# Designing a minibinder for a bacterial SCP domain-containing protein

Target sequence: MLRLTNEARSVARTCGDTAYPAVPPVMGDGRLDAAADAHAVDMGTRAYFSHTSLDGRSPGDRITAAGYAWRTYGENIAAGYGSPGAVVQGWLASAGHCRNLMNPAFTQLGVGHADVPGSPYGDYWVQNFATPAA

Starting binder: RRELIRELSRLNRQFRRLGRADVFEQATGQIIYEIARRRGRRPPPLIFNFYPDDDGEPVAEIDFSQIPLSEEDLEELLEELLELYEEVLSQ

Co-folded model of the target and the binder:
């Protein structure tokens, strides 16, 4: 997902009513990856789909718990998409998700995917965008 | 169809104003799955968004136009979420 996200960011586009120029690539981050992957796994194994974990944690709380001190963050989640290409295109087609993808204030990205047979949606996808506090 | 999506979006904002956007998200995903299961279909793919607004306040948002639901499914979803809203208001 990181490469596909940076391909999308490299092209000027309009998200709903907001025009974006091409923006710099985001860098991967292992702590953001850990937070994103854990949430994807949790949603699949506990059979829910929400930005809020069943224990009440927000995306920011999960990123903090993974050791990432953020200044700002955003999260895109998806369920039931069969490939990284399909999910990135799905997010780009949605104005709010597209704005997270194209937001120049975000400098790093963590990505997560869980394939959970028997779960309601099967595949769960997470993008955690952030900028470090320092 | 457009009217149903508008009403669902308004209801999303109403739950958000109550600080219960988490309840709305969890119920929406579960209800959509249950509707598909009862009708012998695979559930449609879902996408949910979370971003800071201009004041830095967290916003959880669902764009219902991006979820491939029939008009019948949208009507059932709205009905169930309206019942949930009434329940939340009574607390």
């Amino acid at each position: 997902m990181l490469r596909l996200t940076n391909e999308a960011r490299s092209v000027a586009r309009t998200c709903g009513d907001t025009a974006y120029p091409a923006v710099p690539p985001v860098m991967g981050d292992g702590r953001l990856d850990a937070a994103a992957d854990a949430h994807a796994v949790d949603m699949g194994t506990r059979a829910y789909f929400s930005h809020t974990s069943l224990d009440g944690r927000s995306p920011g709380d999960r990123i903090t718990a993974a050791g990432y001190a953020w200044r700002t963050y955003g999260e895109n989640i998806a369920a039931g998409y069969g490939s990284p290409g399909a999910v990135v295109q799905g997010w780009l087609a949605s104005a709010g998700h597209c704005r997270n993808l194209m937001n120049p204030a975000f400098t790093q990205l963590g990505v997560g995917h869980a394939d959970v047979p028997g779960s309601p949606y099967g595949d769960y996808w997470v993008q955690n965008f952030a900028t470090p506090a320092a | 169809r457009r009217e149903l999506i508008r009403e669902l979006s308004r209801l999303n904002r109403q739950f958000r104003r109550l600080g219960r956007a988490d309840v709305f998200e969890q119920a929406t995903g579960q209800i959509i799955y249950e509707i598909a299961r009862r009708r012998g279909r695979r559930p449609p793919p879902l996408i949910f968004n979370f971003y800071p607004d201009d004041d830095g306040e967290p916003v959880a948002e669902i764009d219902f136009s991006q979820i491939p639901l029939s008009e019948e499914d949208l009507e059932e979803l709205l009905e169930e979420l309206l019942e949930l809203y009434e329940e939340v208001l009574s607390q």

All structures and binding outcomes here come from computer predictions, with nothing measured in an experiment.

## The binder's first strand

Q: What happens with threonine in place of the binder's Asp22 and alanine in place of Leu46?

A: The pair is predicted to be very harmful. Thr22, in the second helix, still meets target Thr52. Ala46, on the first strand, still touches target Phe49 and Tyr121, but may be too small to pack well. The helix also loses backbone hydrogen bonds to Tyr121.

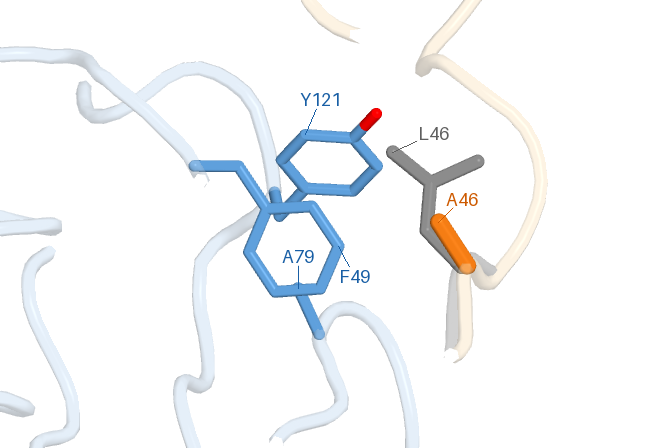
Alanine in place of Leu46 near target Phe49, Ala79 and Tyr121, with the old side chain gray, the new one orange and target residues blue. Dashes in these pictures mark polar contacts in a single prediction; the description keeps to bonds found in a majority of the models.

Q: How about isoleucine in place of the binder's Leu46 and serine in place of Phe48?

A: Together they are predicted to be helpful, and this candidate becomes the incumbent. Both keep the strand's backbone hydrogen bonds to target Ala79 and Ile77. Serine's small hydroxyl adds a bond to target His51 that phenylalanine's ring cannot make.

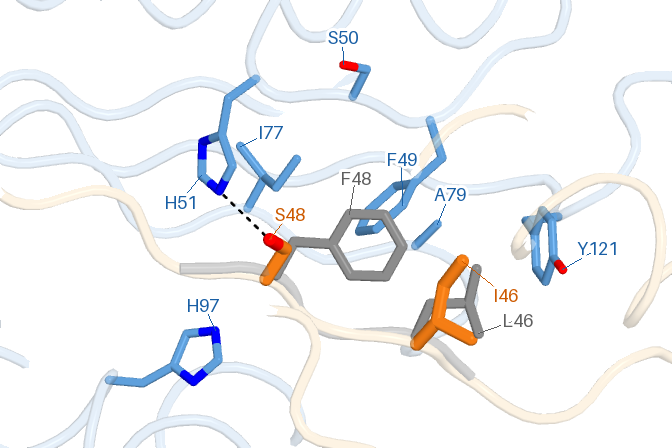
Isoleucine in place of Leu46 and serine in place of Phe48, near target Phe49, His51, Ile77 and Tyr121.

Q: What does leucine in place of the binder's Ile46 do alone?

A: The reversal is predicted to be harmful, so isoleucine stays. Both touch target Phe49 and Tyr121, leaving the difference unexplained by these contacts.

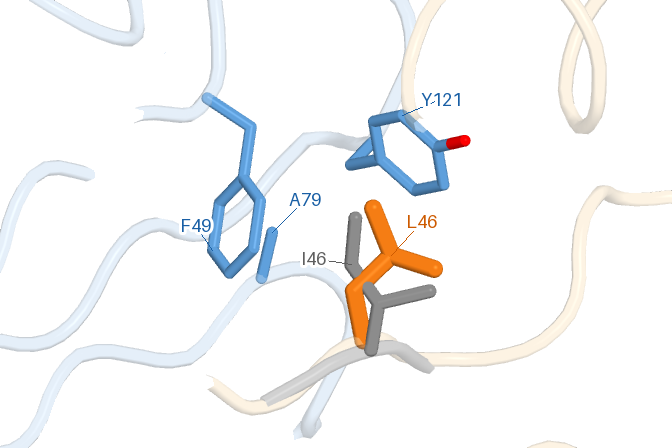
Leucine in place of Ile46, beside target Phe49, Ala79 and Tyr121.

Q: And asparagine in place of the binder's Ser48, with histidine in place of Asn49?

A: This candidate is predicted to be very harmful to binding. Asn48 still hydrogen-bonds to target His51, while His49 loses the bond to target Gly96's backbone. Either replacement could be responsible.

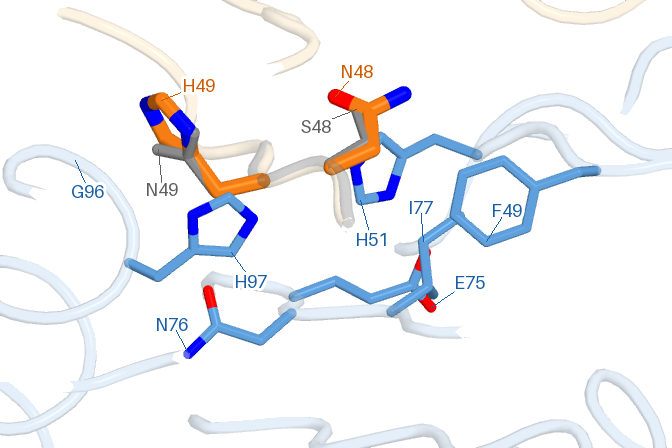
Asparagine in place of Ser48 and histidine in place of Asn49, near target His51, Gly96 and His97.

Q: What comes of phenylalanine in place of the binder's Asn49?

A: It is predicted to be harmless but no improvement, so the incumbent stands. The ring lies against target Gly96 and His97, and the hydrogen bond it gives up, to Gly96, appears dispensable.

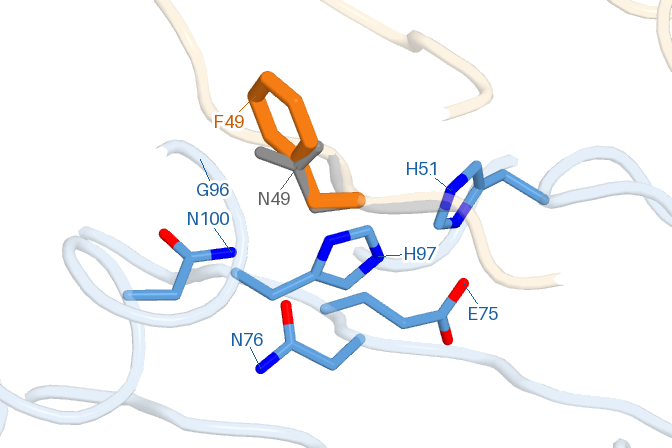
Phenylalanine in place of Asn49, near target Gly96, His97 and Asn100.

## Around the target's His51 and Ser94

Q: What about tyrosine in place of Gln26, in the binder's second helix?

A: This is predicted to be neutral and is not kept. A backbone hydrogen bond to target Phe49 gives way to packing against target Tyr48, Ser50 and Leu54 and bonds to the backbone of Thr52 and Ser53. Extra contacts need not mean a better design.

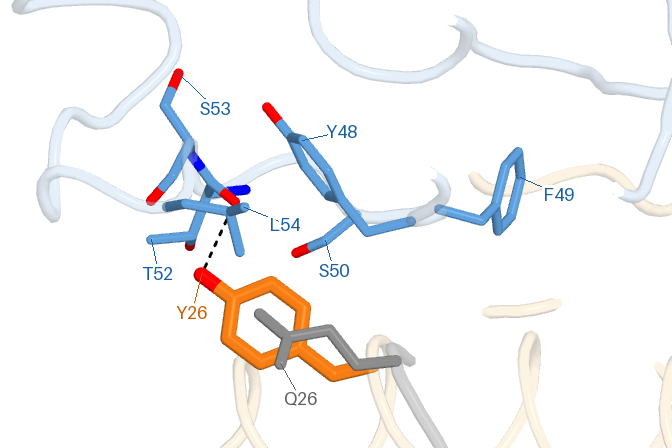
Tyrosine in place of Gln26, among target Tyr48, Ser50, Thr52, Ser53 and Leu54.

Q: How does the binder fare with methionine in place of Ala60 and asparagine in place of Asp63?

A: The combination is predicted to be very harmful. Met60, on the second strand, still touches target His51, and the loop residue Asn63 still bonds to target Ser94. The contacts offer no explanation, though added bulk or lost charge might matter.

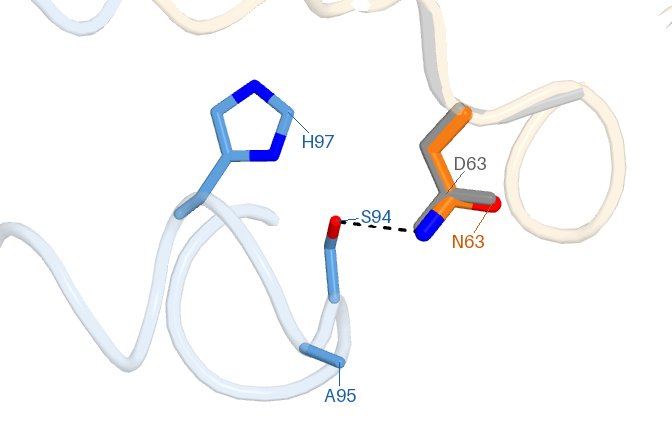
Asparagine in place of Asp63, near target Ser94, Ala95 and His97.

Q: What follows from arginine in place of the binder's Ile47?

A: The replacement is predicted to be helpful and gives a new incumbent. Isoleucine rests against target Ala78, Tyr81, Trp91 and His97. Arginine keeps Ala78 and His97, reaches Ser94 and hydrogen-bonds to the backbone of Gly90. A long chain with a polar tip seems to suit this partly polar patch.

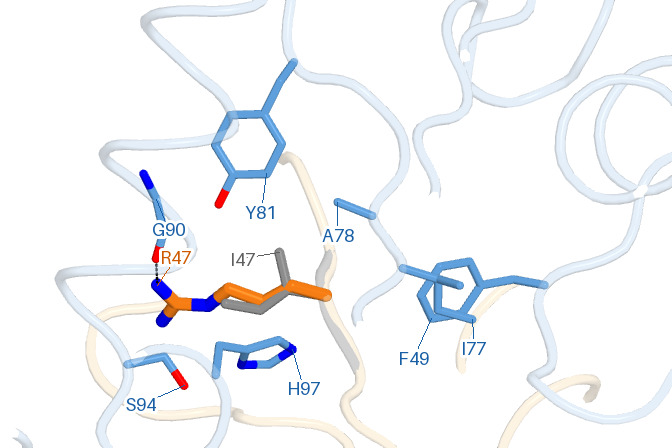
Arginine in place of Ile47, near target Ala78, Gly90, Ser94 and His97.

Q: What is the effect of phenylalanine in place of the binder's Ser48?

A: Restoring the ring is predicted to be harmful. The side-chain hydrogen bond to target His51 disappears, as does binder Gln26's backbone bond to target Phe49. This single replacement suggests that serine contributes in its own right.

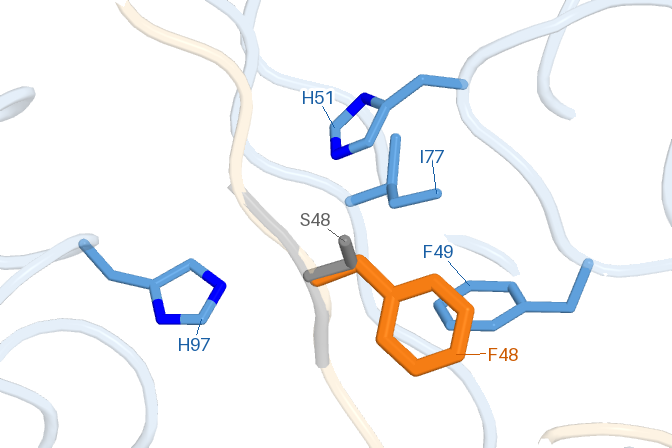
Phenylalanine in place of Ser48, near target Phe49, His51 and Ile77.

## The strand and its flanking loop

Q: What about tyrosine in place of the binder's Pro44 and isoleucine in place of Ala60?

A: These are predicted to be very harmful together. Tyr44, in the loop before the first strand, only grazes target Tyr121, as proline does. Ile60 makes fuller contact with target His51, where a larger side chain may crowd the interface.

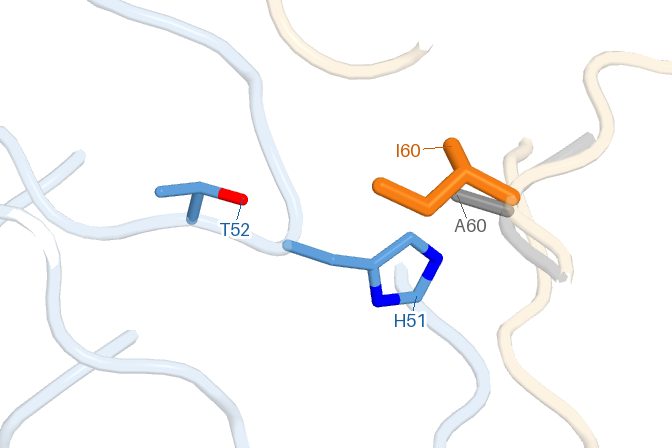
Isoleucine in place of Ala60, beside target His51 and Thr52.

Q: How do valine in place of the binder's Ile46 and aspartate in place of Ser48 perform?

A: The pairing is predicted to be very harmful. Val46 keeps its contacts with target Phe49 and Tyr121, and Asp48 bonds to target His51, but binder Gln26 loses its bond to Phe49. Enclosing a charge at position 48 may be costly, though neither replacement is tested alone.

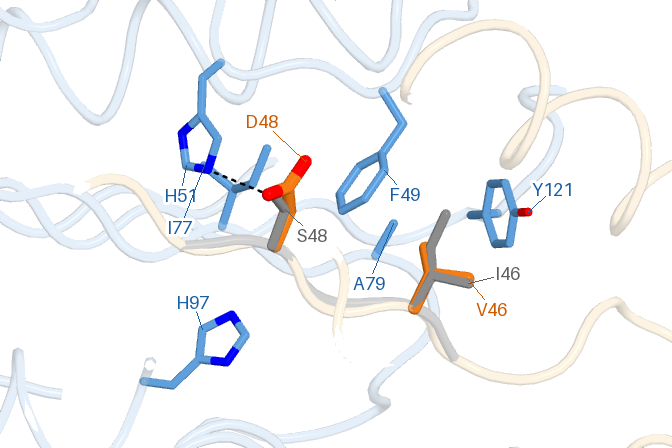
Valine in place of Ile46 and aspartate in place of Ser48, near target Phe49, His51 and Tyr121.

Q: What does phenylalanine in place of the binder's Pro44 bring?

A: It is predicted to be harmful. The ring scarcely reaches target Ala79 and Tyr121, and binder Arg47 loses contact with target Ala78 and Ser94. Proline's rigidity may help position the strand.

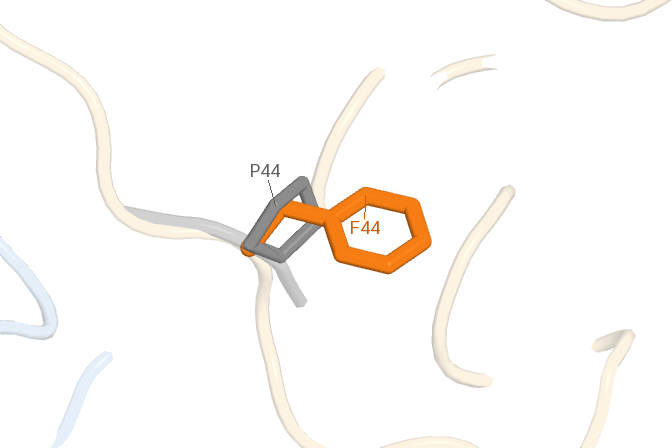
Phenylalanine in place of Pro44, with no target residue near enough to draw.

Q: What if the binder has valine in place of Ile46, tyrosine in place of Arg47 and aspartate in place of Ser48?

A: The trio is predicted to be very harmful. Tyr47 adds packing against target Tyr81 and Trp91 but loses the bond to Gly90. Val46 and Asp48 fare badly without it too, so tyrosine's own effect is unclear.

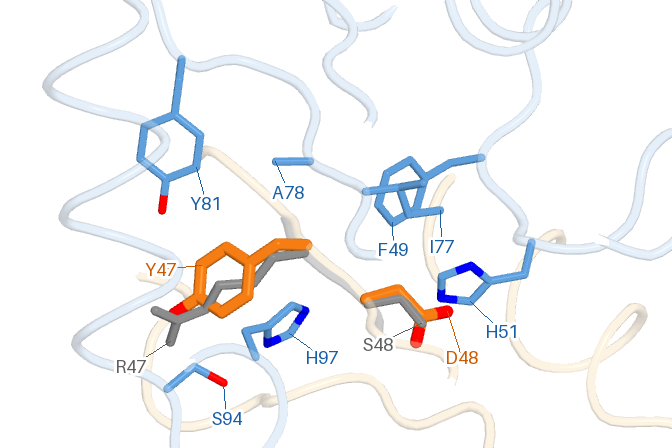
Tyrosine in place of Arg47 and aspartate in place of Ser48, near target His51, Tyr81 and His97.

Q: And tryptophan in place of the binder's Pro43, with serine in place of Asn49?

A: This too is predicted to be very harmful. In the loop, Trp43 gains packing and a hydrogen bond with target Pro120, while binder Tyr33 stops packing against target Tyr121. The shorter Ser49 loses all contact with target Gly96.

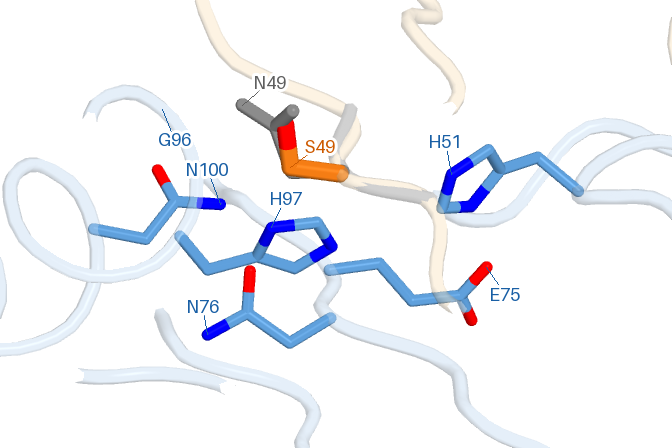
Serine in place of Asn49, near target Gly96 and His97.

## From the target's Phe49 to Tyr73

Q: What results from leucine in place of the binder's Ile46, phenylalanine in place of Asn49 and isoleucine in place of Pro52?

A: The set is predicted to be helpful, and all three enter the incumbent. Leu46 keeps the same target partners, and binder Phe49 covers target Gly96 and His97. Ile52, further along the strand, rests against target Tyr73, which proline only brushes. That nonpolar contact is a plausible cause, since the other two bring no gain singly in an earlier incumbent, but it is never isolated.

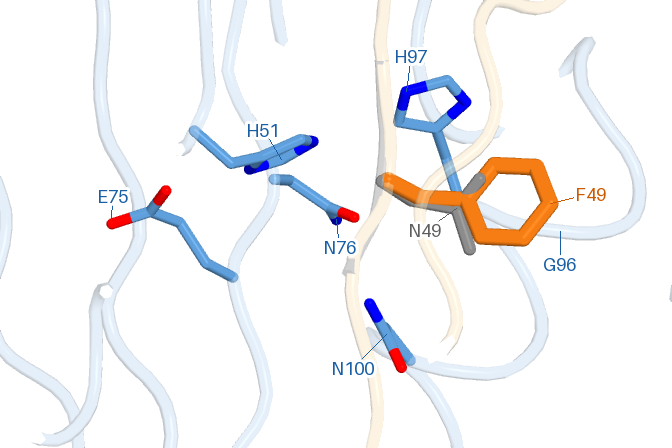
Phenylalanine in place of Asn49, beside target Gly96 and His97.

Q: How about tryptophan in place of the binder's Ser48, histidine in place of Phe49 and threonine in place of Asp63?

A: Combined, they are predicted to be harmful. Trp48 trades the side-chain bond to target His51 for one to target Phe49's backbone. His49 keeps the existing contacts, while Thr63 lets go of target Ser94.

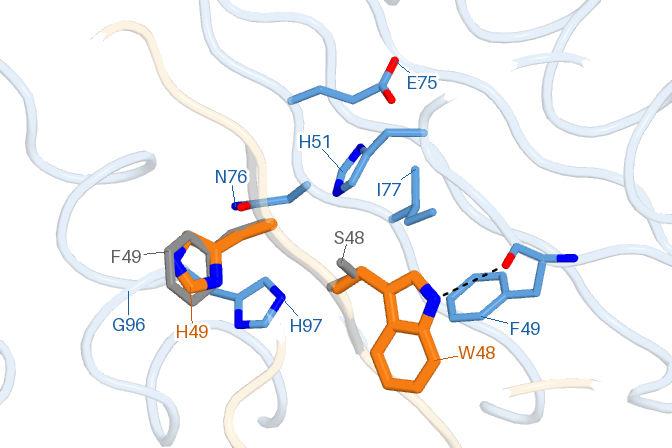
Tryptophan in place of Ser48 and histidine in place of binder Phe49, near target Phe49, His51 and His97.

Q: What happens with asparagine in place of the binder's Glu25, phenylalanine in place of Leu46 and histidine in place of Phe50?

A: The changes are predicted to be very harmful. The shorter Asn25 loses the helix's hydrogen bonds to target Ser50 and His51. Phe46 adds packing against target Ala79, and His50 gains a bond to target Tyr73, but these evidently do not compensate.

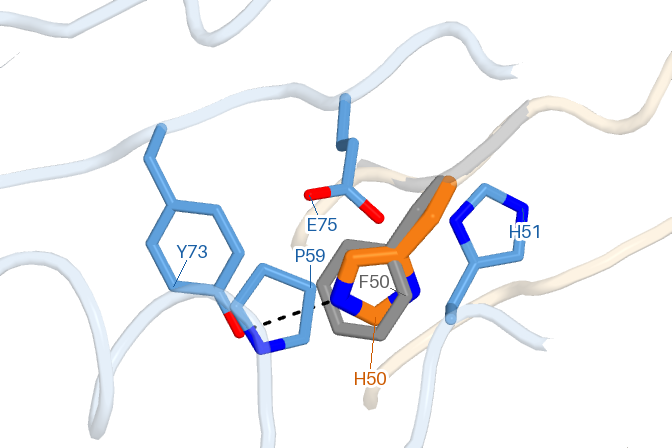
Histidine in place of Phe50, among target His51, Pro59, Tyr73 and Glu75.

## What the target wants

The best design carries Arg47, Ser48, Phe49 and Ile52, and is predicted to bind far better than the starting binder.

Final binder: RRELIRELSRLNRQFRRLGRADVFEQATGQIIYEIARRRGRRPPPLRSFFYIDDDGEPVAEIDFSQIPLSEEDLEELLEELLELYEEVLSQ

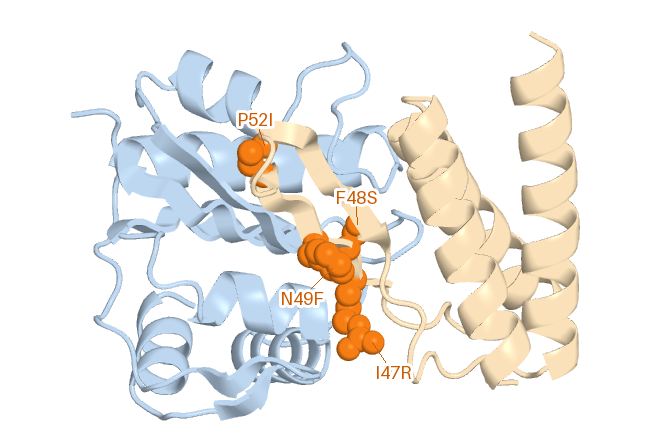
The final complex, with the target pale blue, the binder pale orange and side chains that differ from the start as orange spheres.

The predictions favor a binder strand whose residues 46, 48 and 50 pair through their backbones with target Ala79, Ile77 and Glu75. On that strand, they favor leucine or isoleucine at 46, depending on the rest of the sequence, arginine at 47 to reach target Gly90, and a small serine at 48 beside target His51. Position 49 accepts asparagine or phenylalanine. Nonpolar Phe50 and Ile52 lie against target Tyr73, though neither is tested alone.

Around the strand, the best design retains Glu25 bonded to target Ser50, Tyr33 and Pro43 against target Tyr121, and Asp63 bonded to target Ser94.

The predictions argue against phenylalanine at binder positions 44 and 48. With less certainty, because these replacements come only in groups, they also disfavor shrinking 46, putting asparagine, aspartate or tryptophan at 48, and enlarging Ala60.